The target was the Dps DNA-binding ferritin-like protein: MATFVEFISQLHSAKQQSIVWHHQTTCFEVHKTLNNFYDEILGLIDGLVESTSGVYGRPQGYSVQTLKDYVDVQTTYNYFVDLYNYIQTQRAGVYQDTWIQNQIDEVAQLVAETTYLLTLD

The starting nanobody, numbered sequentially along its chain: EVQLVESGGGLVQPGGSLRLSCAASDYLSNLAAVGWYRQAPGKGREFVAAIALNGFTKYADSVKGRFTISRDNSKNTVYLQMNSLRAEDTAVYYCAAKSRDDISRDYWGQGTQVTVSS

The two are predicted to dock like this:
Amino acid sequence: MATFVEFISQLHSAKQQSIVWHHQTTCFEVHKTLNNFYDEILGLIDGLVESTSGVYGRPQGYSVQTLKDYVDVQTTYNYFVDLYNYIQTQRAGVYQDTWIQNQIDEVAQLVAETTYLLTLD
Amino acid sequence: EVQLVESGGGLVQPGGSLRLSCAASDYLSNLAAVGWYRQAPGKGREFVAAIALNGFTKYADSVKGRFTISRDNSKNTVYLQMNSLRAEDTAVYYCAAKSRDDISRDYWGQGTQVTVSS
């Protein structure tokens, strides 16, 4: 199970990865979909960290994964499918307060929507 | 190759209900998305509703609140519950899917006719 800081670090990694791919893709629909994702996920990360820090203290030990260059829409789609599975399998290791888990539901919904939008032409 | 077979179409009065079924030849877990499209005579095919691998659903504005998409993974079937039907819902309804392994390719069913007439 991921700790809270590990969980947030993965979301930060996804945010930065989507920014890089947004800049590199030549597909306009992927470009727009990734733009929406990194804008929306930033607000969700901020809300999670700020609200939980008020109860549990400020987390330490953030890390970010090595970024990869864009390949194609299939690779990007597979990344977001894996991200969704990460969120749903790792969230049990995060704070169990129902209002924290409700915020994680919003993250999961955004990732789920992103995987769907990536299937559109 | 994914084969899709629609069923459940028919004639119904305005305000009535129908449930469409789309049976897939593959596990639903292998499909990135399954959706419904419709085509009225003389018009282009339009999006109705979709359900994605992870359960995300999307609806066209014209059907929100009246239509519900759902799935039964054990039967490899996706459903479209259509309530409060109107004359403008009259169309051939098509099931479409994308394989998880090649999201650039679409698979289509044969269509099922829905007619809303008083």

Every structure and every statement about binding here came from computational prediction, not from measurement.

We began with F56L in CDR2 and D101N in CDR3. For this variant, binding to the target probably deteriorated sharply. The binder's Phe56 had rested against the target's Ala112, Glu113 and Tyr116, while its Asp101 had only grazed the target's Gln74. Leucine kept the hydrophobic character but gave up the flat ring, and asparagine removed a negative charge. The variant could not be placed reliably, so neither substitution could be singled out. The starting design remained the incumbent, our best so far.

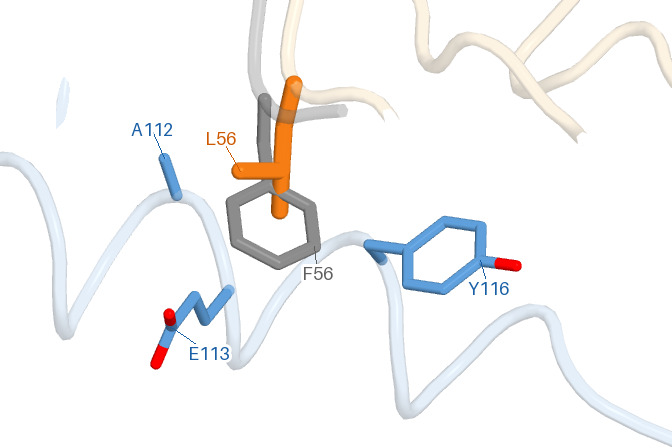
F56L near the target's Ala112, Glu113 and Tyr116, with the old side chain in gray, the new one in orange and target residues in blue. Each close-up shows one of several predicted models, with close polar atoms joined by dashes; the discussion ignores those that don't recur across predictions.

Next, N54I, F56H and D106N together made predicted binding weaker. Ile54 still lay against the target's Tyr84 and Ala112, but merely touched Thr115, to which Asn54 had hydrogen-bonded. His56 retained only the target's Glu113. In CDR3, Asn106 replaced a like-charge encounter with the target's Asp121 by a hydrogen bond, and the binder's Lys98 formed a salt bridge there, although its Ile103 left the target's Thr119. The losses apparently outweighed the improved electrostatics, and the incumbent stayed.

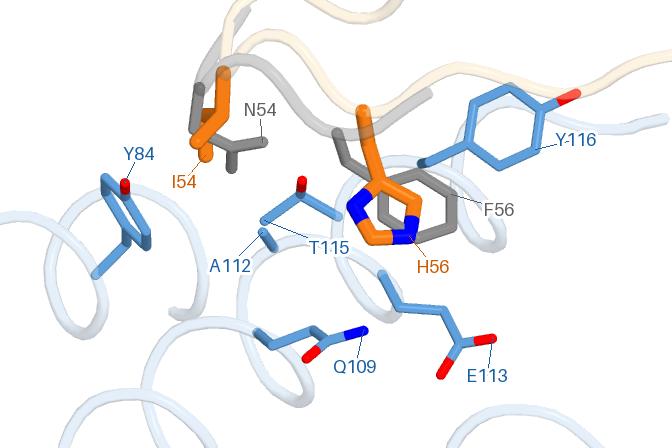
N54I and F56H with the target's Tyr84, Ala112, Glu113, Thr115 and Tyr116.

A52F, within CDR2, was predicted to disfavor binding. Phenylalanine met the target's Tyr116, as alanine had, but other contacts slipped: the binder's Ala50 lost Tyr116, Phe56 lost Ala112, and Ile103 lost Thr119. A new backbone hydrogen bond from the binder's Asp102 to the target's Gln74 did not compensate. The ring was probably too bulky for a spot that a methyl group already filled, and we kept the alanine.

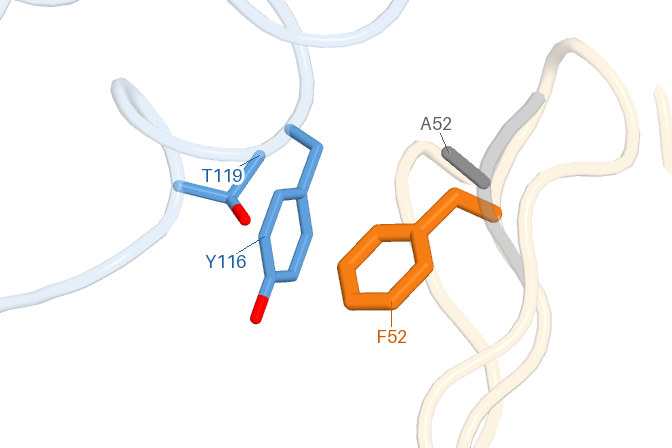
A52F beside the target's Tyr116 and Thr119.

For the K58E variant, binding probably improved. Lys58, in CDR2, had simply leaned on the target's Tyr116; glutamate kept that contact and added a hydrogen bond, as a carboxylate can with a tyrosine hydroxyl. The binder's Leu53 also reached the target's Val81, while Lys98 lost its hydrogen bond to the backbone of the target's Thr119. The new bond at 58, the removal of a positive charge, or both may have helped. This design became the incumbent.

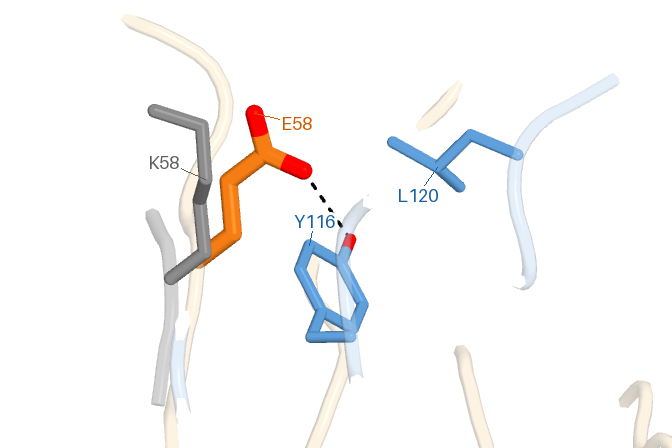
K58E beside the target's Tyr116 and Leu120.

A33H with I103F made predicted binding much weaker. Ala33, in CDR1, had been only just in reach of the target's Thr119. Ile103, in CDR3, had nestled among the target's Val73, Gln74, Tyr77 and Thr119, with its backbone hydrogen-bonded to Gln74. Both substitutions introduced rings, and either might have crowded the interface, but no dependable complex emerged to show this. Neither was retained.

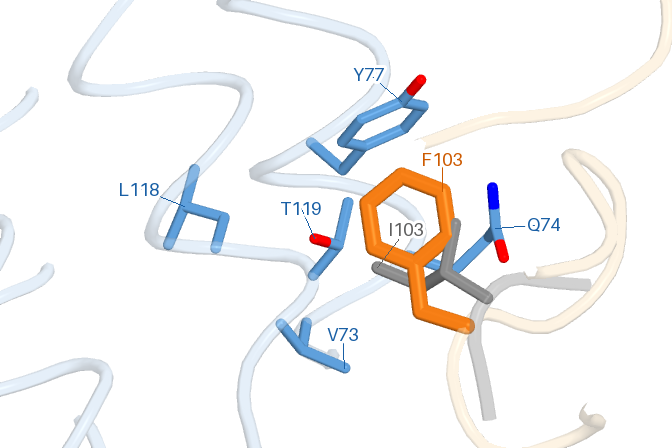
I103F laid onto the incumbent's pose, among the target's Val73, Gln74, Tyr77, Leu118 and Thr119.

The combination of A33H, F56D and I103A strongly disfavored binding in the prediction, again leaving no trustworthy pose. Alanine at 103 removed most of the side chain that had covered the patch around the target's Val73 and Tyr77. Aspartate at 56 put a negative charge where a ring had met the target's Tyr116 and acidic Glu113. Either was a plausible cause, but so was His33, shared with the previous design. The incumbent stood.

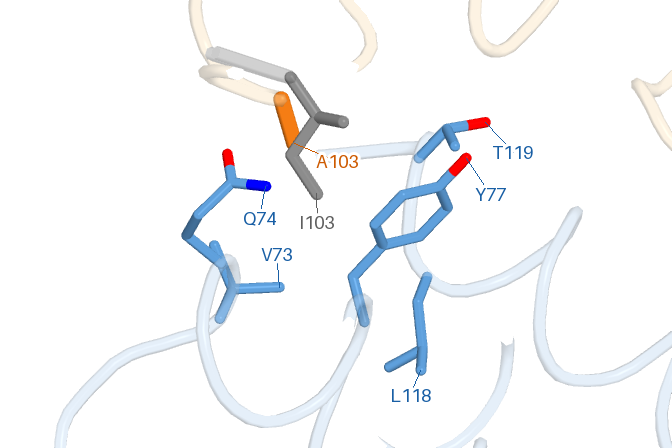
I103A laid onto the incumbent's pose, with the target's Val73, Gln74, Tyr77, Leu118 and Thr119.

For the variant with F56M and D101N, binding probably deteriorated a great deal, and the model found no convincing arrangement. Flexible methionine may have been a poor replacement for a ring against the target's Glu113 and Tyr116. Yet D101N had also accompanied F56L, so the binder's Asp101 might have mattered, perhaps for loop shape, despite hardly reaching the target's Gln74. We carried neither forward.

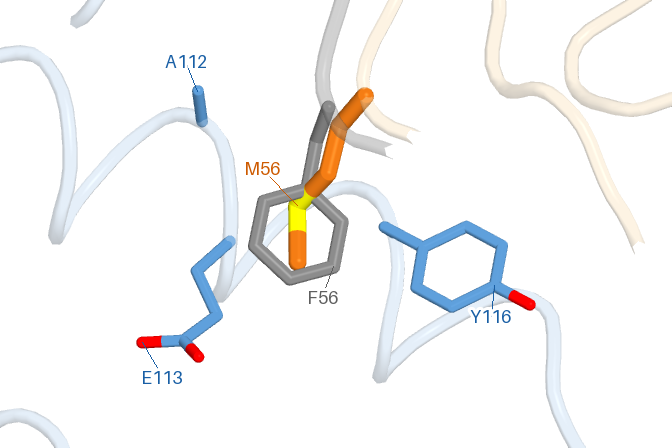
F56M near the target's Ala112, Glu113 and Tyr116.

E58R alone made predicted binding far weaker. Arginine stayed against the target's Tyr116 and traded glutamate's hydrogen bond for a salt bridge with the target's Glu113, while the binder's Asn54 regained its hydrogen bond to the target's Thr115. These contacts looked respectable and did not explain so large a drop. Since lysine had also fared worse than glutamate, a long, positive side chain seemed unsuited to this position. Glu58 stayed.

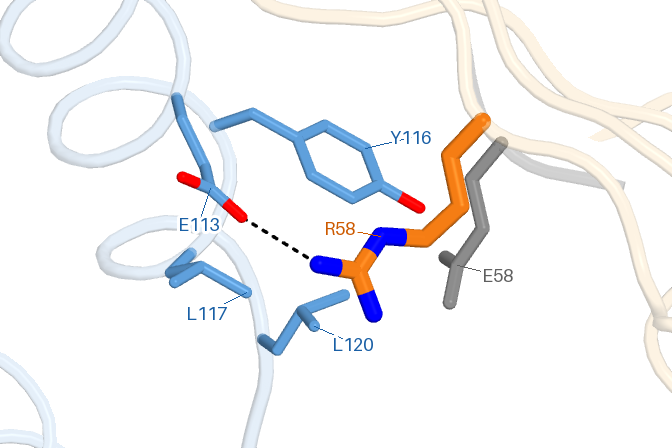
E58R with the target's Glu113, Tyr116, Leu117 and Leu120.

N54Y in CDR2, paired with R100M in CDR3, was predicted to disfavor binding. Tyr54 added the target's Thr115 to asparagine's contacts with Tyr84 and Ala112. Met100 preserved arginine's backbone hydrogen bond to the target's Gln74 and its contact with Tyr77, and extended to Val81. The binder's Lys98 also paired with the target's Asp121, but Leu53 lost Val81. Either new side chain might have displaced that leucine. The incumbent held.

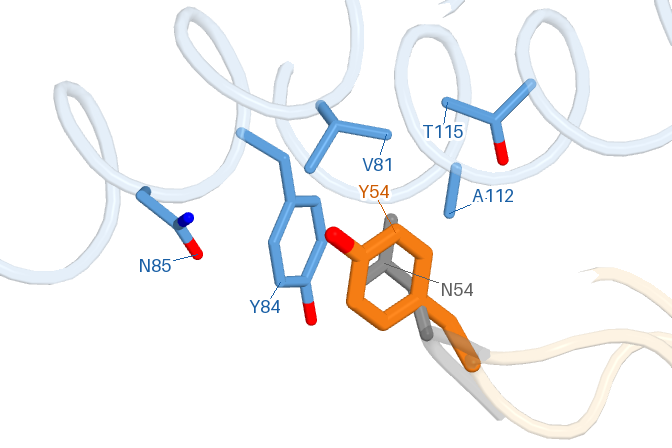
N54Y among the target's Val81, Tyr84, Asn85, Ala112 and Thr115.

For the design combining A52V, R100V and D101E, binding probably deteriorated severely. Valine added bulk at 52, where alanine had sat against the target's Tyr116. At 100, it replaced an arginine that had lain along the target's Tyr77 and bonded through its backbone to Gln74, and a short, branched residue might have disturbed both. Glutamate kept the charge at 101 but lengthened the side chain. Without a credible complex these effects were inseparable, and we dropped all three.

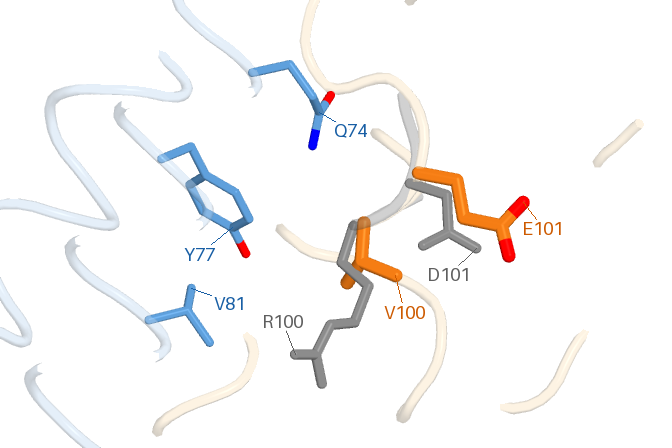
R100V and D101E near the target's Gln74, Tyr77 and Val81.

A50S and K98F made predicted binding much weaker, with no reliable placement of the binder. Serine brought a hydroxyl to the small nonpolar contact between Ala50, in CDR2, and the target's Tyr116. Phenylalanine replaced the CDR3 lysine that had rested on the target's Thr119, removing a positive charge near its Asp121. Either could have been costly, and the incumbent was unchanged.

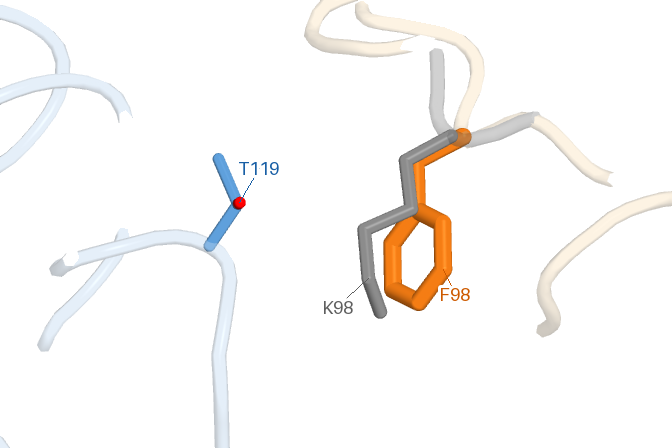
K98F laid onto the incumbent's pose, beside the target's Thr119.

S29F in CDR1, together with N54G in CDR2, was predicted to favor binding. Position 29 made no lasting contact with the target before or after. Glycine gave up most of asparagine's contact with the target's Tyr84 and Ala112, but the binder's neighboring Leu53 now settled onto the target's Tyr84 and Thr115. Removing a side chain may have given the leucine room, though an indirect contribution from Phe29 could not be excluded. Both substitutions entered the new incumbent.

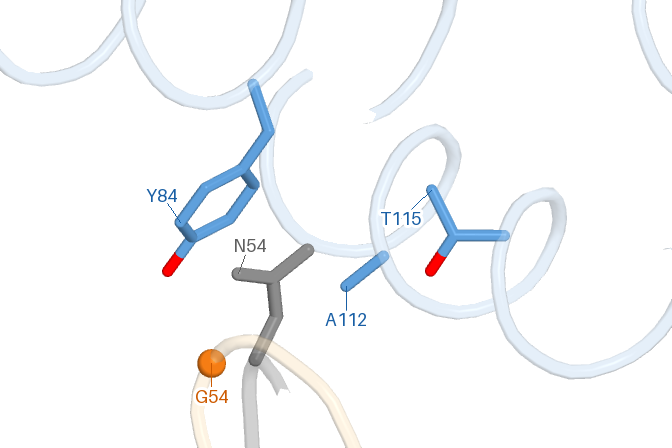
N54G with the target's Tyr84, Ala112 and Thr115.

For the variant carrying F56R, K98R and R100K, binding probably deteriorated markedly. Arg56 offered a charge to the target's Glu113 but sacrificed the ring against its Tyr116. The CDR3 exchanges preserved charge while altering the shapes that had met the target's Thr119 and Tyr77. No pose was secure enough to apportion the loss, so we kept the incumbent.

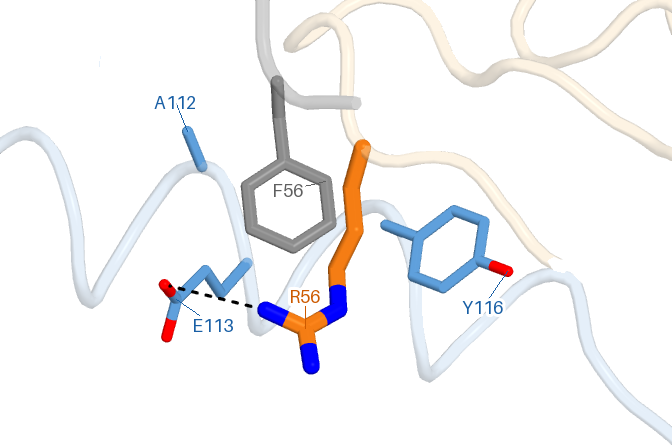
F56R near the target's Ala112, Glu113 and Tyr116.

D106R made predicted binding essentially no different. The binder's Asp106 had no persistent target contact in the incumbent, whereas arginine formed a salt bridge with the target's Asp121, as did the binder's Lys98. Charge pairs exposed to water often yield little net gain, which may have been the case here. The substitution was not adopted on its own.

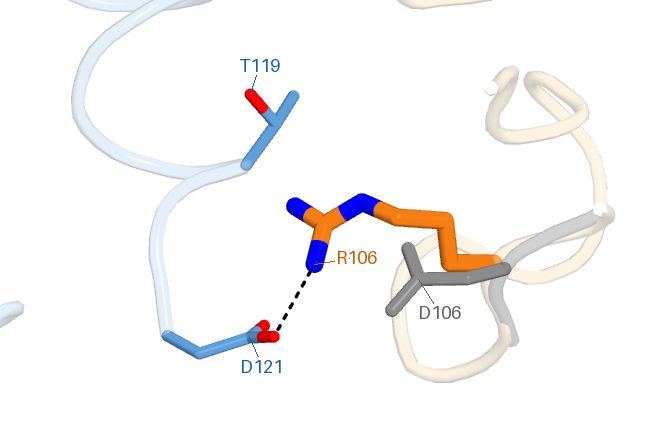
D106R beside the target's Thr119 and Asp121.

G55D and E58P within CDR2, combined with D106R, favored binding in the prediction. Position 55 stayed clear of the target. Pro58 lost glutamate's hydrogen bond but still lay against the target's Tyr116, and the salt bridges to its Asp121 returned. Because D106R alone had been neutral, the gain probably involved the CDR2 substitutions, perhaps through proline's compact ring stiffening the backbone beside the tyrosine. Evidently the hydrogen bond at 58 was dispensable. This design became the incumbent.

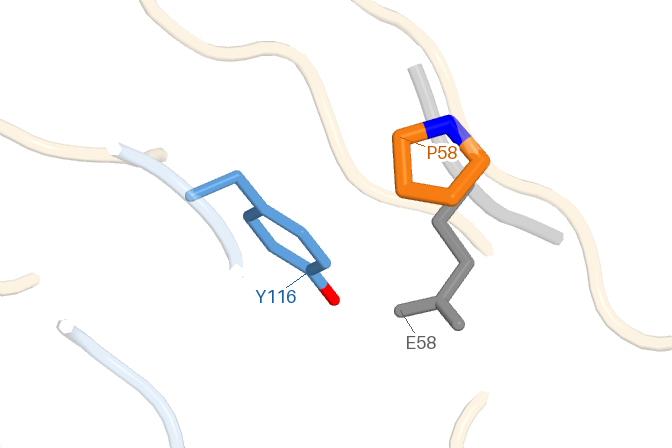
E58P against the target's Tyr116.

For the G54Y variant, binding probably deteriorated. Where glycine had only brushed the target's Tyr84, tyrosine made firm contact with Tyr84 and Ala112. However, the binder's Leu53 lost the target's Tyr84 and Thr115, and its Arg100 lost Tyr77. This isolated substitution supported the inference that bulk at 54 competed with Leu53, and glycine stayed.

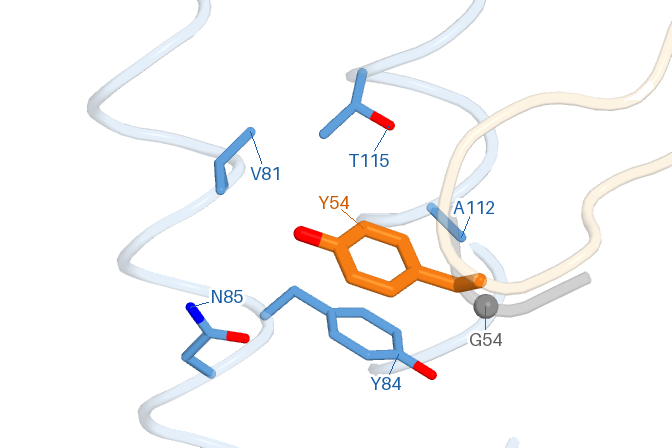
G54Y among the target's Val81, Tyr84, Asn85, Ala112 and Thr115.

The best design overall therefore carried S29F, N54G, G55D, K58P and D106R. It had a confidently modelled interface and was predicted to bind far better than the start.

Its sequence was: EVQLVESGGGLVQPGGSLRLSCAASDYLFNLAAVGWYRQAPGKGREFVAAIALGDFTPYADSVKGRFTISRDNSKNTVYLQMNSLRAEDTAVYYCAAKSRDDISRRYWGQGTQVTVSS

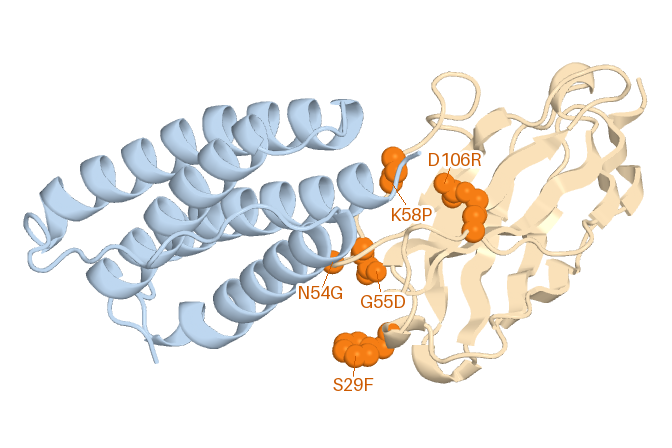
The final complex, with the target in pale blue, the binder in pale orange and side chains differing from the start as orange spheres.

What the predictions favored was close nonpolar contact with the target's helices. The target's Tyr116 was best served by the binder's small Ala50 and Ala52, aromatic Phe56 and compact Pro58, with glutamate also workable at 58. The target's Val81, Tyr84 and Thr115 suited the binder's hydrophobic Leu53, with glycine beside it at 54. The target's Tyr77 accommodated the binder's Ala32, Arg100 and Ile103, the latter two also bonding through their backbones to the target's Gln74. The binder's Lys98 engaged the target's Thr119 and joined Arg106 at Asp121, though those salt bridges alone brought no clear gain.

The predictions argued against bulk at binder positions 52 and 54, and against long, positive residues at 58. Every design that altered the binder's Ala33, Ala50, Phe56, Lys98, Arg100, Asp101 or Ile103 also fared worse, but always with other substitutions present, so the case for preserving each was less certain.